Sequence edits in a minibinder against Tsukamurella arylamine N-acetyltransferase

The target is arylamine N-acetyltransferase from Tsukamurella.

Target sequence: MNDDAAWGAPALDLPRYLHRIGLQAPPAPDLAGLSTLVRAHALTLPWENFDAVRGIPGELTIDALQRRMIEGRRGYGCTGHVPLLAAALQRTGFRFGAASGRVLVDGGPSASTHALLIVEVDGAPHLAEVGFGAVPLAPLRLESGLEQDAGGWRYRLTAEAVGFGEEWRLDFLDPSSGQWRPQYRFALADRTWSDLRMTNFYVATSPHSPFRGRLMAVVNRPGERHVLTRDAVISTRPDGFRETVPYVAADRRAILAESFAIDLPEDEAAALAAVSGS

Starting binder sequence: LRFRLSDDDDDDDDDFFNFMFGLFEEREEERFIRDMKKFLEAVIKSAKKNGKKGSKELEEAEKEILEEGKELNENFAKIAEKLIKAYVKYA

In silico complex, binder last:
Amino acid sequence: MNDDAAWGAPALDLPRYLHRIGLQAPPAPDLAGLSTLVRAHALTLPWENFDAVRGIPGELTIDALQRRMIEGRRGYGCTGHVPLLAAALQRTGFRFGAASGRVLVDGGPSASTHALLIVEVDGAPHLAEVGFGAVPLAPLRLESGLEQDAGGWRYRLTAEAVGFGEEWRLDFLDPSSGQWRPQYRFALADRTWSDLRMTNFYVATSPHSPFRGRLMAVVNRPGERHVLTRDAVISTRPDGFRETVPYVAADRRAILAESFAIDLPEDEAAALAAVSGS
Amino acid sequence: LRFRLSDDDDDDDDDFFNFMFGLFEEREEERFIRDMKKFLEAVIKSAKKNGKKGSKELEEAEKEILEEGKELNENFAKIAEKLIKAYVKYA
């Protein structure tokens, strides 16, 4: 079996991964089991772009990812979250594939720099979205036009004809404005672990990568999301509550450790501040 | 780099992350915070050089930041208060 087809799953310490995300036993490969995995992963493992801001393409082997995210207290962007969950899905008997997503910015397309998983459970394809930062806390059924509640956050997938094929658009209901916001678009054209390595390299090293411009960290909590930017922590709730709390850069490491489950070494924090201008 | 062809010449052309994470209205708040941080940090530095007079300089800067926030709206006023509080231990 080639490495791409296995997602490096034999290297995953599955009991440790499950324990890290607060699970006692592997779930069954059905919708309830997928829902348990997606929720537990999303509520535990943070998103961060700090290596990309520093221009460092991180290693995507399962050994490296689990040292960083499971054994350590660090996050990743989508290119770390997706392979980690894919390995867990493989080990727990789910049928799935990966896709590339094009993040939608003000009605114009961007490069397809997002990675996501489509999981076949209970006779239907579901989006398992754990890599976008602010994520649904449940799988989303691929049913066009269906509005879905995922842990209080509302999403909608819409099938669209694009060129010679079909793509799906993910929309998020912004609770503060009541407006539907496009997130990304993807085709059901299977991608490999090697494709994610290519994306990860682009994200971290291209001068055109939008992920290099601003440091950011994201965590999902029950009923609440937190985003750390260079200048503030922004907290949101599904009822529309929103709060922006400025912080002093000298407190960033403490805030990351206490509130974002990220233990950022002092030397990395200094390097990050020097590059990001904060 | 040159990512937009709009007539807007504001540096928030790189707000890809704000759009991605749904922080559209927060763009203005982050600009306010950045500007007020620069102002407040400059005043703190000056206040430390000025000894006894420095506490008065800082007091006036805090009043000015609060006024700026109030003139914008209730959210900016709250942000101004929190910004001042965040800097108390570094003054």

All structures and effects on binding described here are computational predictions, not experimental measurements.

Step 1. F21I, in binder helix 1, is predicted to destabilize the complex relative to the parent, meaning the best design so far. F21 rests against target W47, G133, M216 and V218, whereas isoleucine reaches only M216 and V227. The shorter, branched side chain probably fills this hydrophobic pocket less completely than the ring. The starting design remains the parent.

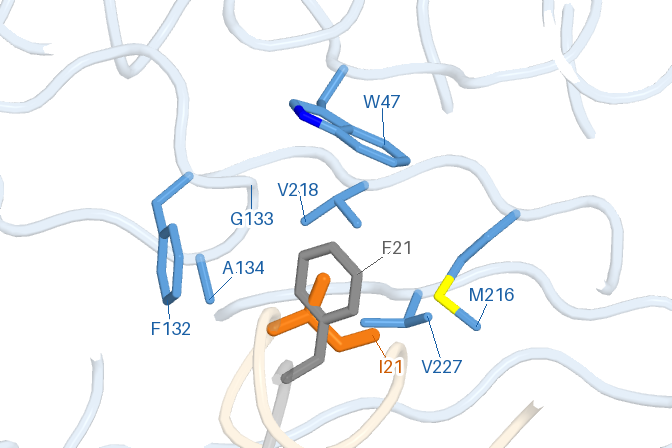
F21I beside target W47, G133, M216, V218 and V227, with the old side chain in gray, the new one in orange and target residues in blue. The close-ups each come from a single predicted structure, whose polar contacts are dashed; the text goes by what most predictions agree on, which may be fewer bonds.

Step 2. F17L, also in helix 1, outperforms the parent in silico. The phenylalanine contacts target W47, P210, F211, R214 and M216, of which leucine keeps only M216. Meanwhile, binder F16 gains packing against target G107 and G108, and binder E30 against target I234. A smaller residue may let its neighbors settle more favorably, since its own contacts do not explain the gain. F17L is carried forward.

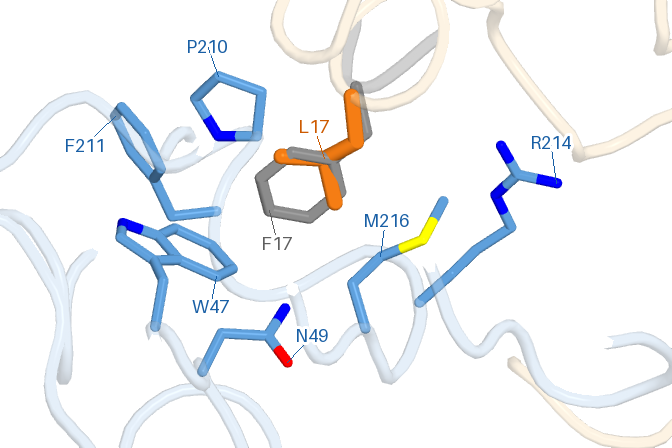
F17L with target W47, P210, F211, R214 and M216.

Step 3. Together, F19L, E29A, E30Y and L83G are expected to hurt considerably. In helix 2, E29A removes a salt bridge to target R242 and a hydrogen bond to T244, while E30Y removes a salt bridge to target R214. Binder L19 keeps target V105 but loses D106, and G83 in helix 4 only grazes target P246. The binder also shifts position. Lost charge pairing is a plausible cause, though no edit is isolated. The parent is retained.

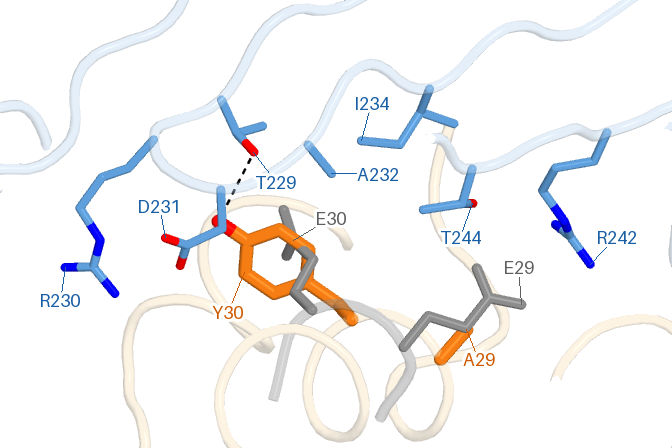
E30Y and E29A near target T229, R230, D231, R242 and T244.

Step 4. The variant with F3M, F16H, K37Q and K82R underperforms in silico and is dropped. In a shifted pose, the more polar H16 keeps target V103, V105 and P210 but loses F211 and the G107–P109 stretch. Binder Q37 preserves hydrogen bonds to the target backbone but lacks the charge to pair with D231. Binder R82, though still positive, loses the salt bridge to target E243. Binder position 3 has no stable contact in either form.

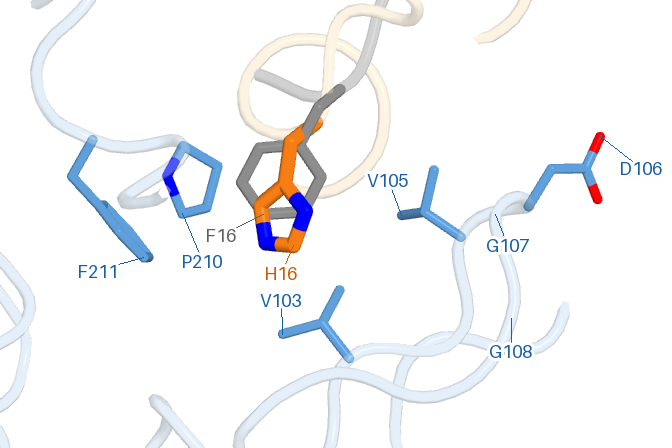
F16H beside target V103, V105, P210 and F211.

Step 5. Combining F3R, D7E, E29N and N75Y is predicted to destabilize the complex severely. No reliable pose emerges, so the new contacts are unknown. Among the replaced residues, only E29 engages the target substantially, through R242 and T244. Neutral asparagine cannot reproduce its salt bridge, which may contribute to the decline. None of the edits is kept.

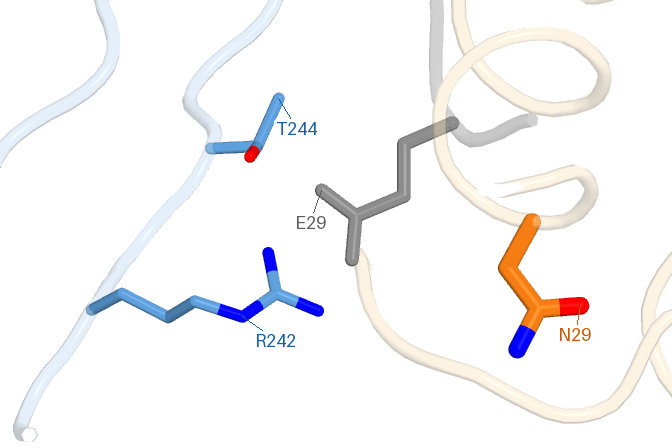
E29N, superimposed on the parent's pose, with target R242 and T244.

Step 6. Combining D14I, F16L, F19Y and E26I is predicted to stabilize the complex. Binder Y19 keeps target V105 and now reaches P182, hydrogen bonding to its backbone, an option that the tyrosine hydroxyl offers. In the loop after helix 1, I26 gives up a salt bridge to target R242 but still lies against I234 and R242. Binder L16 covers a smaller patch, target V103, P210 and F211, and binder I14 makes no lasting contact. The backbone of binder F24 also gains a hydrogen bond to target R242. The new bonds may outweigh the losses, but credit cannot be assigned to one edit. All four enter the parent.

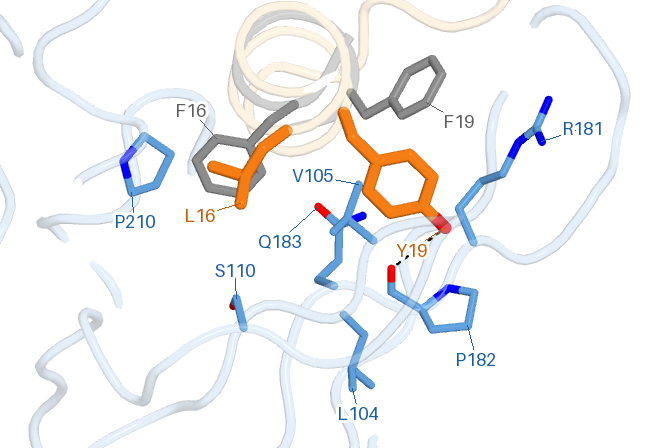
F16L and F19Y with target L104, V105, R181, P182 and P210.

Step 7. With D13Q, L23M, E29D and K37R, the design underperforms by a wide margin in silico and is discarded. Its placement on the target is uncertain. In the parent, L23 sits against target V227 and I234, E29 pairs with target R242, and K37 pairs with target D231, while D13 has no steady partner. The three interface edits preserve hydrophobicity or charge, suggesting that length and shape matter at one or more of these sites.

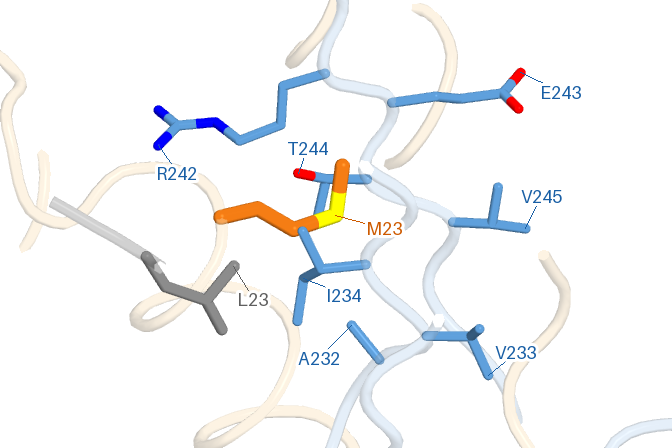
L23M, overlaid on the parent's pose, near target I234, R242 and T244.

Step 8. R27K, in helix 2, is expected to hurt. Neither arginine nor lysine contacts the target consistently. Elsewhere, binder L17 loses target F211, which it reaches in the current parent, and binder N18 and Y19 lose their hydrogen bonds to target R214 and P182, respectively. The effect appears indirect, and the contacts do not reveal how it arises. R27 stays.

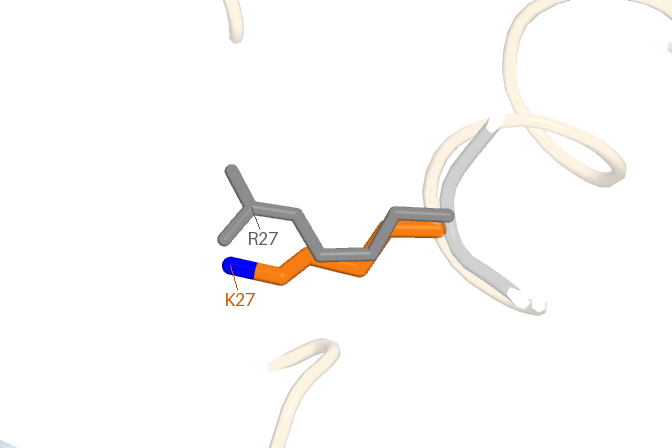
R27K, with no target residue near enough to be drawn.

Step 9. The edits L16M, Y19F, E25M and I26V are predicted to destabilize the complex. Binder F19 still touches target P182 but, lacking the hydroxyl, makes no hydrogen bond there. Binder M16 exchanges target F211 for V105, and the smaller V26 keeps target I234 but loses R242. Binder position 25 is peripheral either way. Several small losses may add up, and the parent stands.

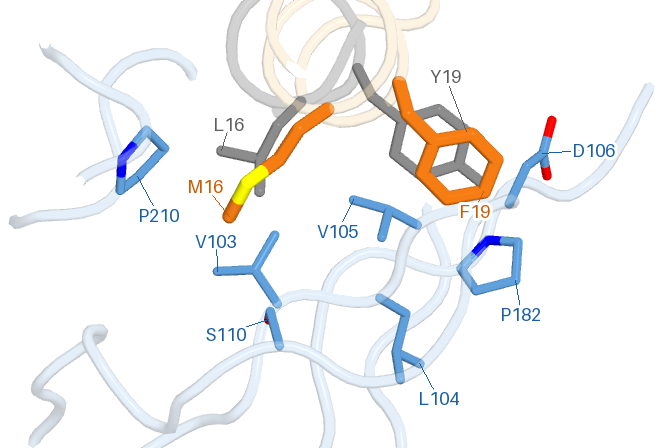
Y19F and L16M among target V103, L104, V105, P182 and P210.

Step 10. Y19W, F21W, I26W and I33N are jointly expected to hurt greatly and are not adopted. The variant cannot be placed with confidence. Tryptophan may be too bulky for sites that suit the parent's residues, particularly the pocket around binder F21, lined by target W47, G133, A134, M216, V218 and V227. I33N also makes polar a side chain that lay against target P246.

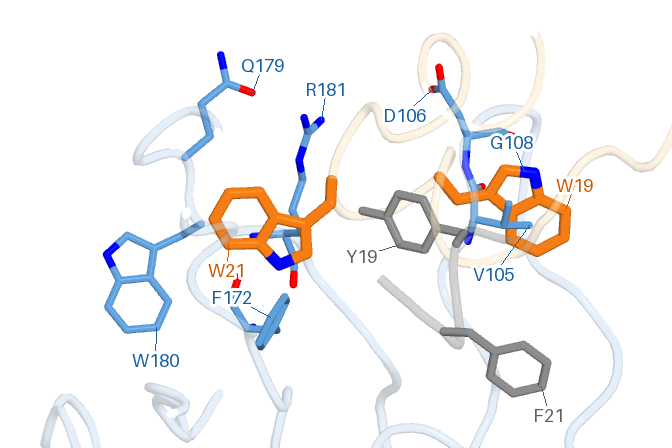
F21W and Y19W, laid onto the parent's pose, with target V105, D106, F172 and R181.

Step 11. In silico, the combination of Y19F, F24H, K37N and I79R markedly underperforms the parent, which is kept. There is no dependable pose from which to read new contacts. The edits remove the hydroxyl of binder Y19, the phenyl ring resting on target F172, D174 and R181, and the charge paired with target D231. They also put a charged residue where binder I79 meets target T244 and P246. Any of these changes could contribute.

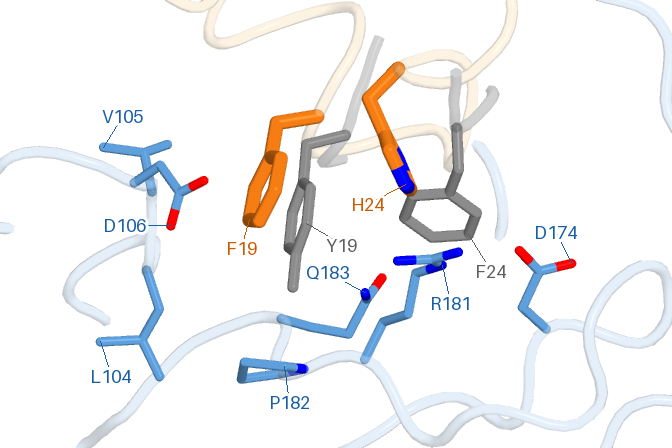
Y19F and F24H near target V105, D174, R181 and P182.

Step 12. Introducing D13L, F21Y, E29D and I79V is predicted to destabilize the complex strongly. The binding mode is unresolved. Judging from the parent, F21Y would push a hydroxyl into a largely nonpolar pocket, E29D would shorten the reach to target R242, and I79V would trim the packing at target T244 and P246. Binder D13 has no stable contact to lose. The edits are set aside.

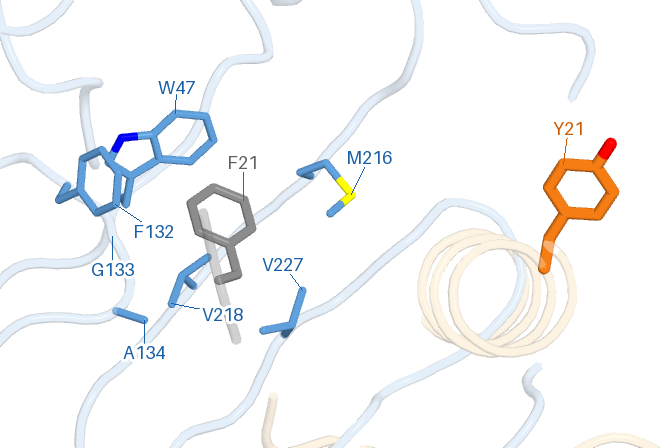
F21Y, superimposed on the parent's pose, amid target W47, G133, M216, V218 and V227.

Step 13. L23D, in the loop after helix 1, is expected to hurt substantially. Leucine covers the nonpolar target residues V227 and I234. Aspartate leaves this patch and, as the binder moves, ends up near the like-charged target D174. Lost hydrophobic packing and electrostatic repulsion probably both count against it. L23 is retained.

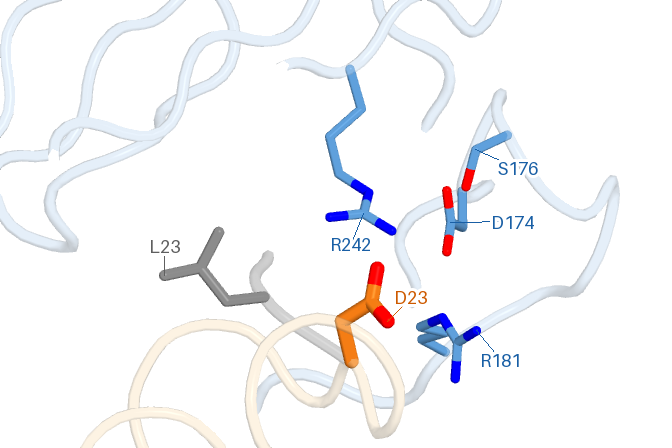
L23D, with the parent binder laid onto the new pose, near target D174, R181 and R242.

Step 14. A design bearing I26H, I33V, R34H and L83F underperforms heavily in silico. The local contacts do not explain this. Binder H26 adds a hydrogen bond to target R242, binder H34 replaces a like-charge approach to target R230 with hydrogen bonds to R230 and D231, and binder V33 and F83 both keep target P246. The cost may lie elsewhere, as binder N18, Y19 and F24 all lose hydrogen bonds to the target. The parent is unchanged.

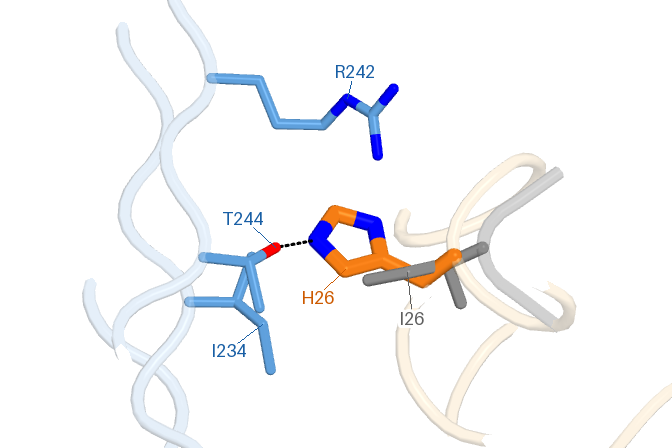
I26H beside target I234, R242 and T244.

Step 15. L16F, M20K, L23F and F24L are together predicted to destabilize the complex and are not kept. Binder F16 moves to target F211, R214 and M216. Binder K20 forms a hydrogen bond to the backbone of target F132, but brings a charge into the nonpolar surroundings of W47 and M216. In the binder loop, F23 leaves target V227 and I234 for D174, and L24 holds none of the former ring's contacts. Weaker anchoring of this loop is one likely contributor.

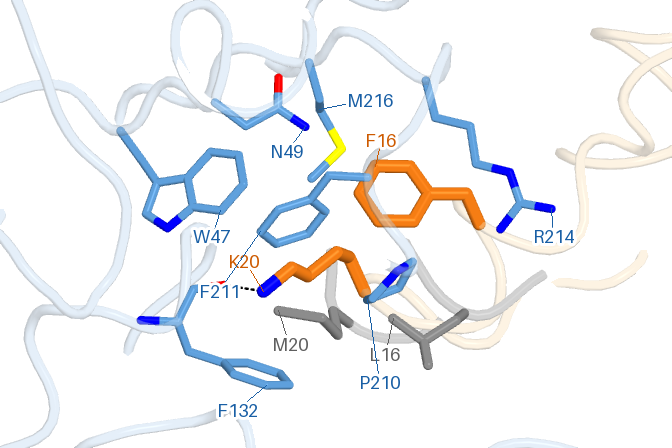
L16F and M20K with target W47, F132, F211, R214 and M216.

Step 16. The set N18W, F24E, K82S and Y90P is expected to hurt severely. Binder positions 18, 24 and 90 all disengage, giving up the hydrogen bond to target R214, the packing around F172 and R181, and the contacts with V248, A250 and D251. Binder S82 touches target P246 but cannot form the salt bridge to E243. Proline may additionally disturb the end of helix 4. The parent remains.

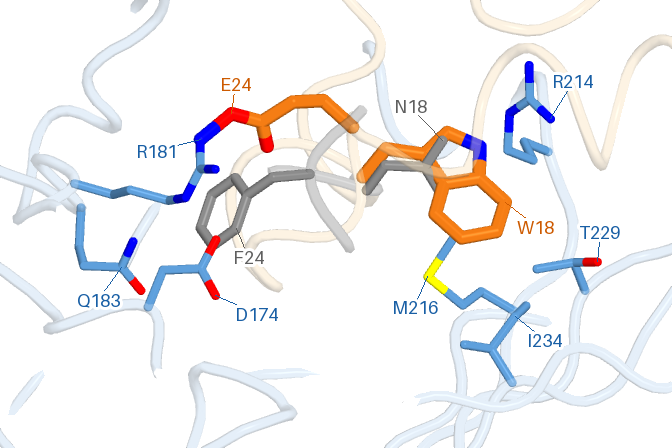
F24E and N18W near target D174, R181, R214 and M216.

Step 17. A91L, at the binder's C terminus, performs about the same as the parent in silico. Neither side chain makes a persistent target contact, consistent with a neutral edit. It is not carried forward.

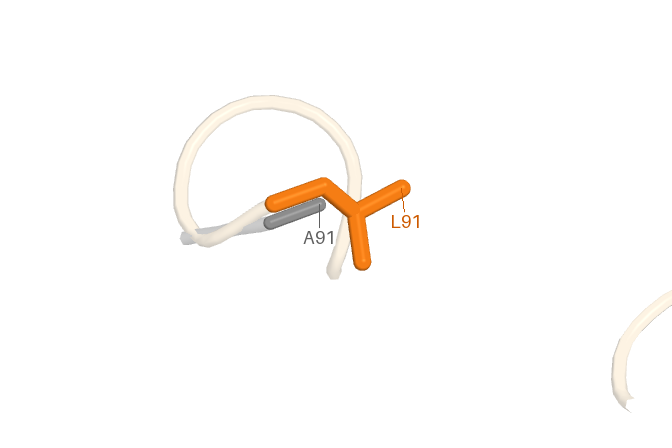
A91L, with no target residue within drawing range.

The best design overall is that of step 6, which carries D14I, F16L, F17L, F19Y and E26I. It far outperforms the starting design in silico, and its interface is predicted with confidence.

Final binder sequence: LRFRLSDDDDDDDIDLLNYMFGLFEIREEERFIRDMKKFLEAVIKSAKKNGKKGSKELEEAEKEILEEGKELNENFAKIAEKLIKAYVKYA

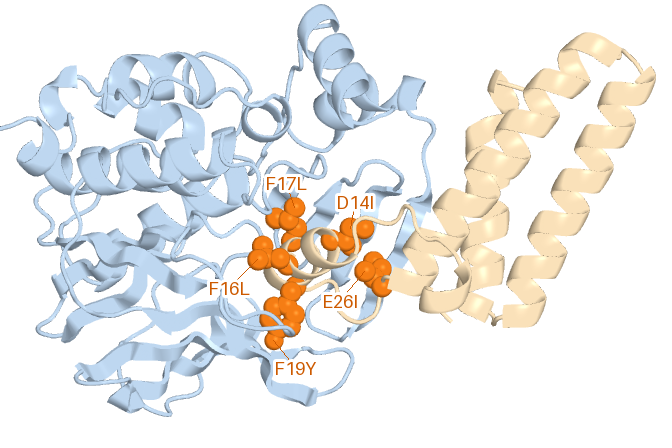
The final complex, with the target in pale blue, the binder in pale orange and side chains that differ from the start as orange spheres.

The predictions favor a hydrophobic face on binder helix 1, sized to fit the target surface around V103, W47, F211 and M216. Single edits support phenylalanine over isoleucine at binder position 21, leucine over phenylalanine at 17, and leucine over aspartate at 23, which meets target V227 and I234. Less direct evidence, from combined edits, favors binder L16 and M20 for nonpolar packing, Y19 for its hydrogen bond to target P182, and an aromatic F24 and aliphatic I26 in the following loop.

Around this core, the models favor complementary charges: binder E29 and E30 opposite target R242 and R214, and binder K37 and K82 opposite target D231 and E243. Every variant that replaces E29 fares much worse in silico, even with aspartate, although each also carries other edits. Binder I33, I79 and L83 supply aliphatic packing around target P246, and binder Y90 extends the interface to target V248 and D251.

The predictions disfavor charged side chains at the hydrophobic anchors, several bulky replacements at once, and combinations that strip the salt bridges of helices 2 and 4. They do not reward added contacts as such, and even a conservative edit outside the interface can weaken predicted binding.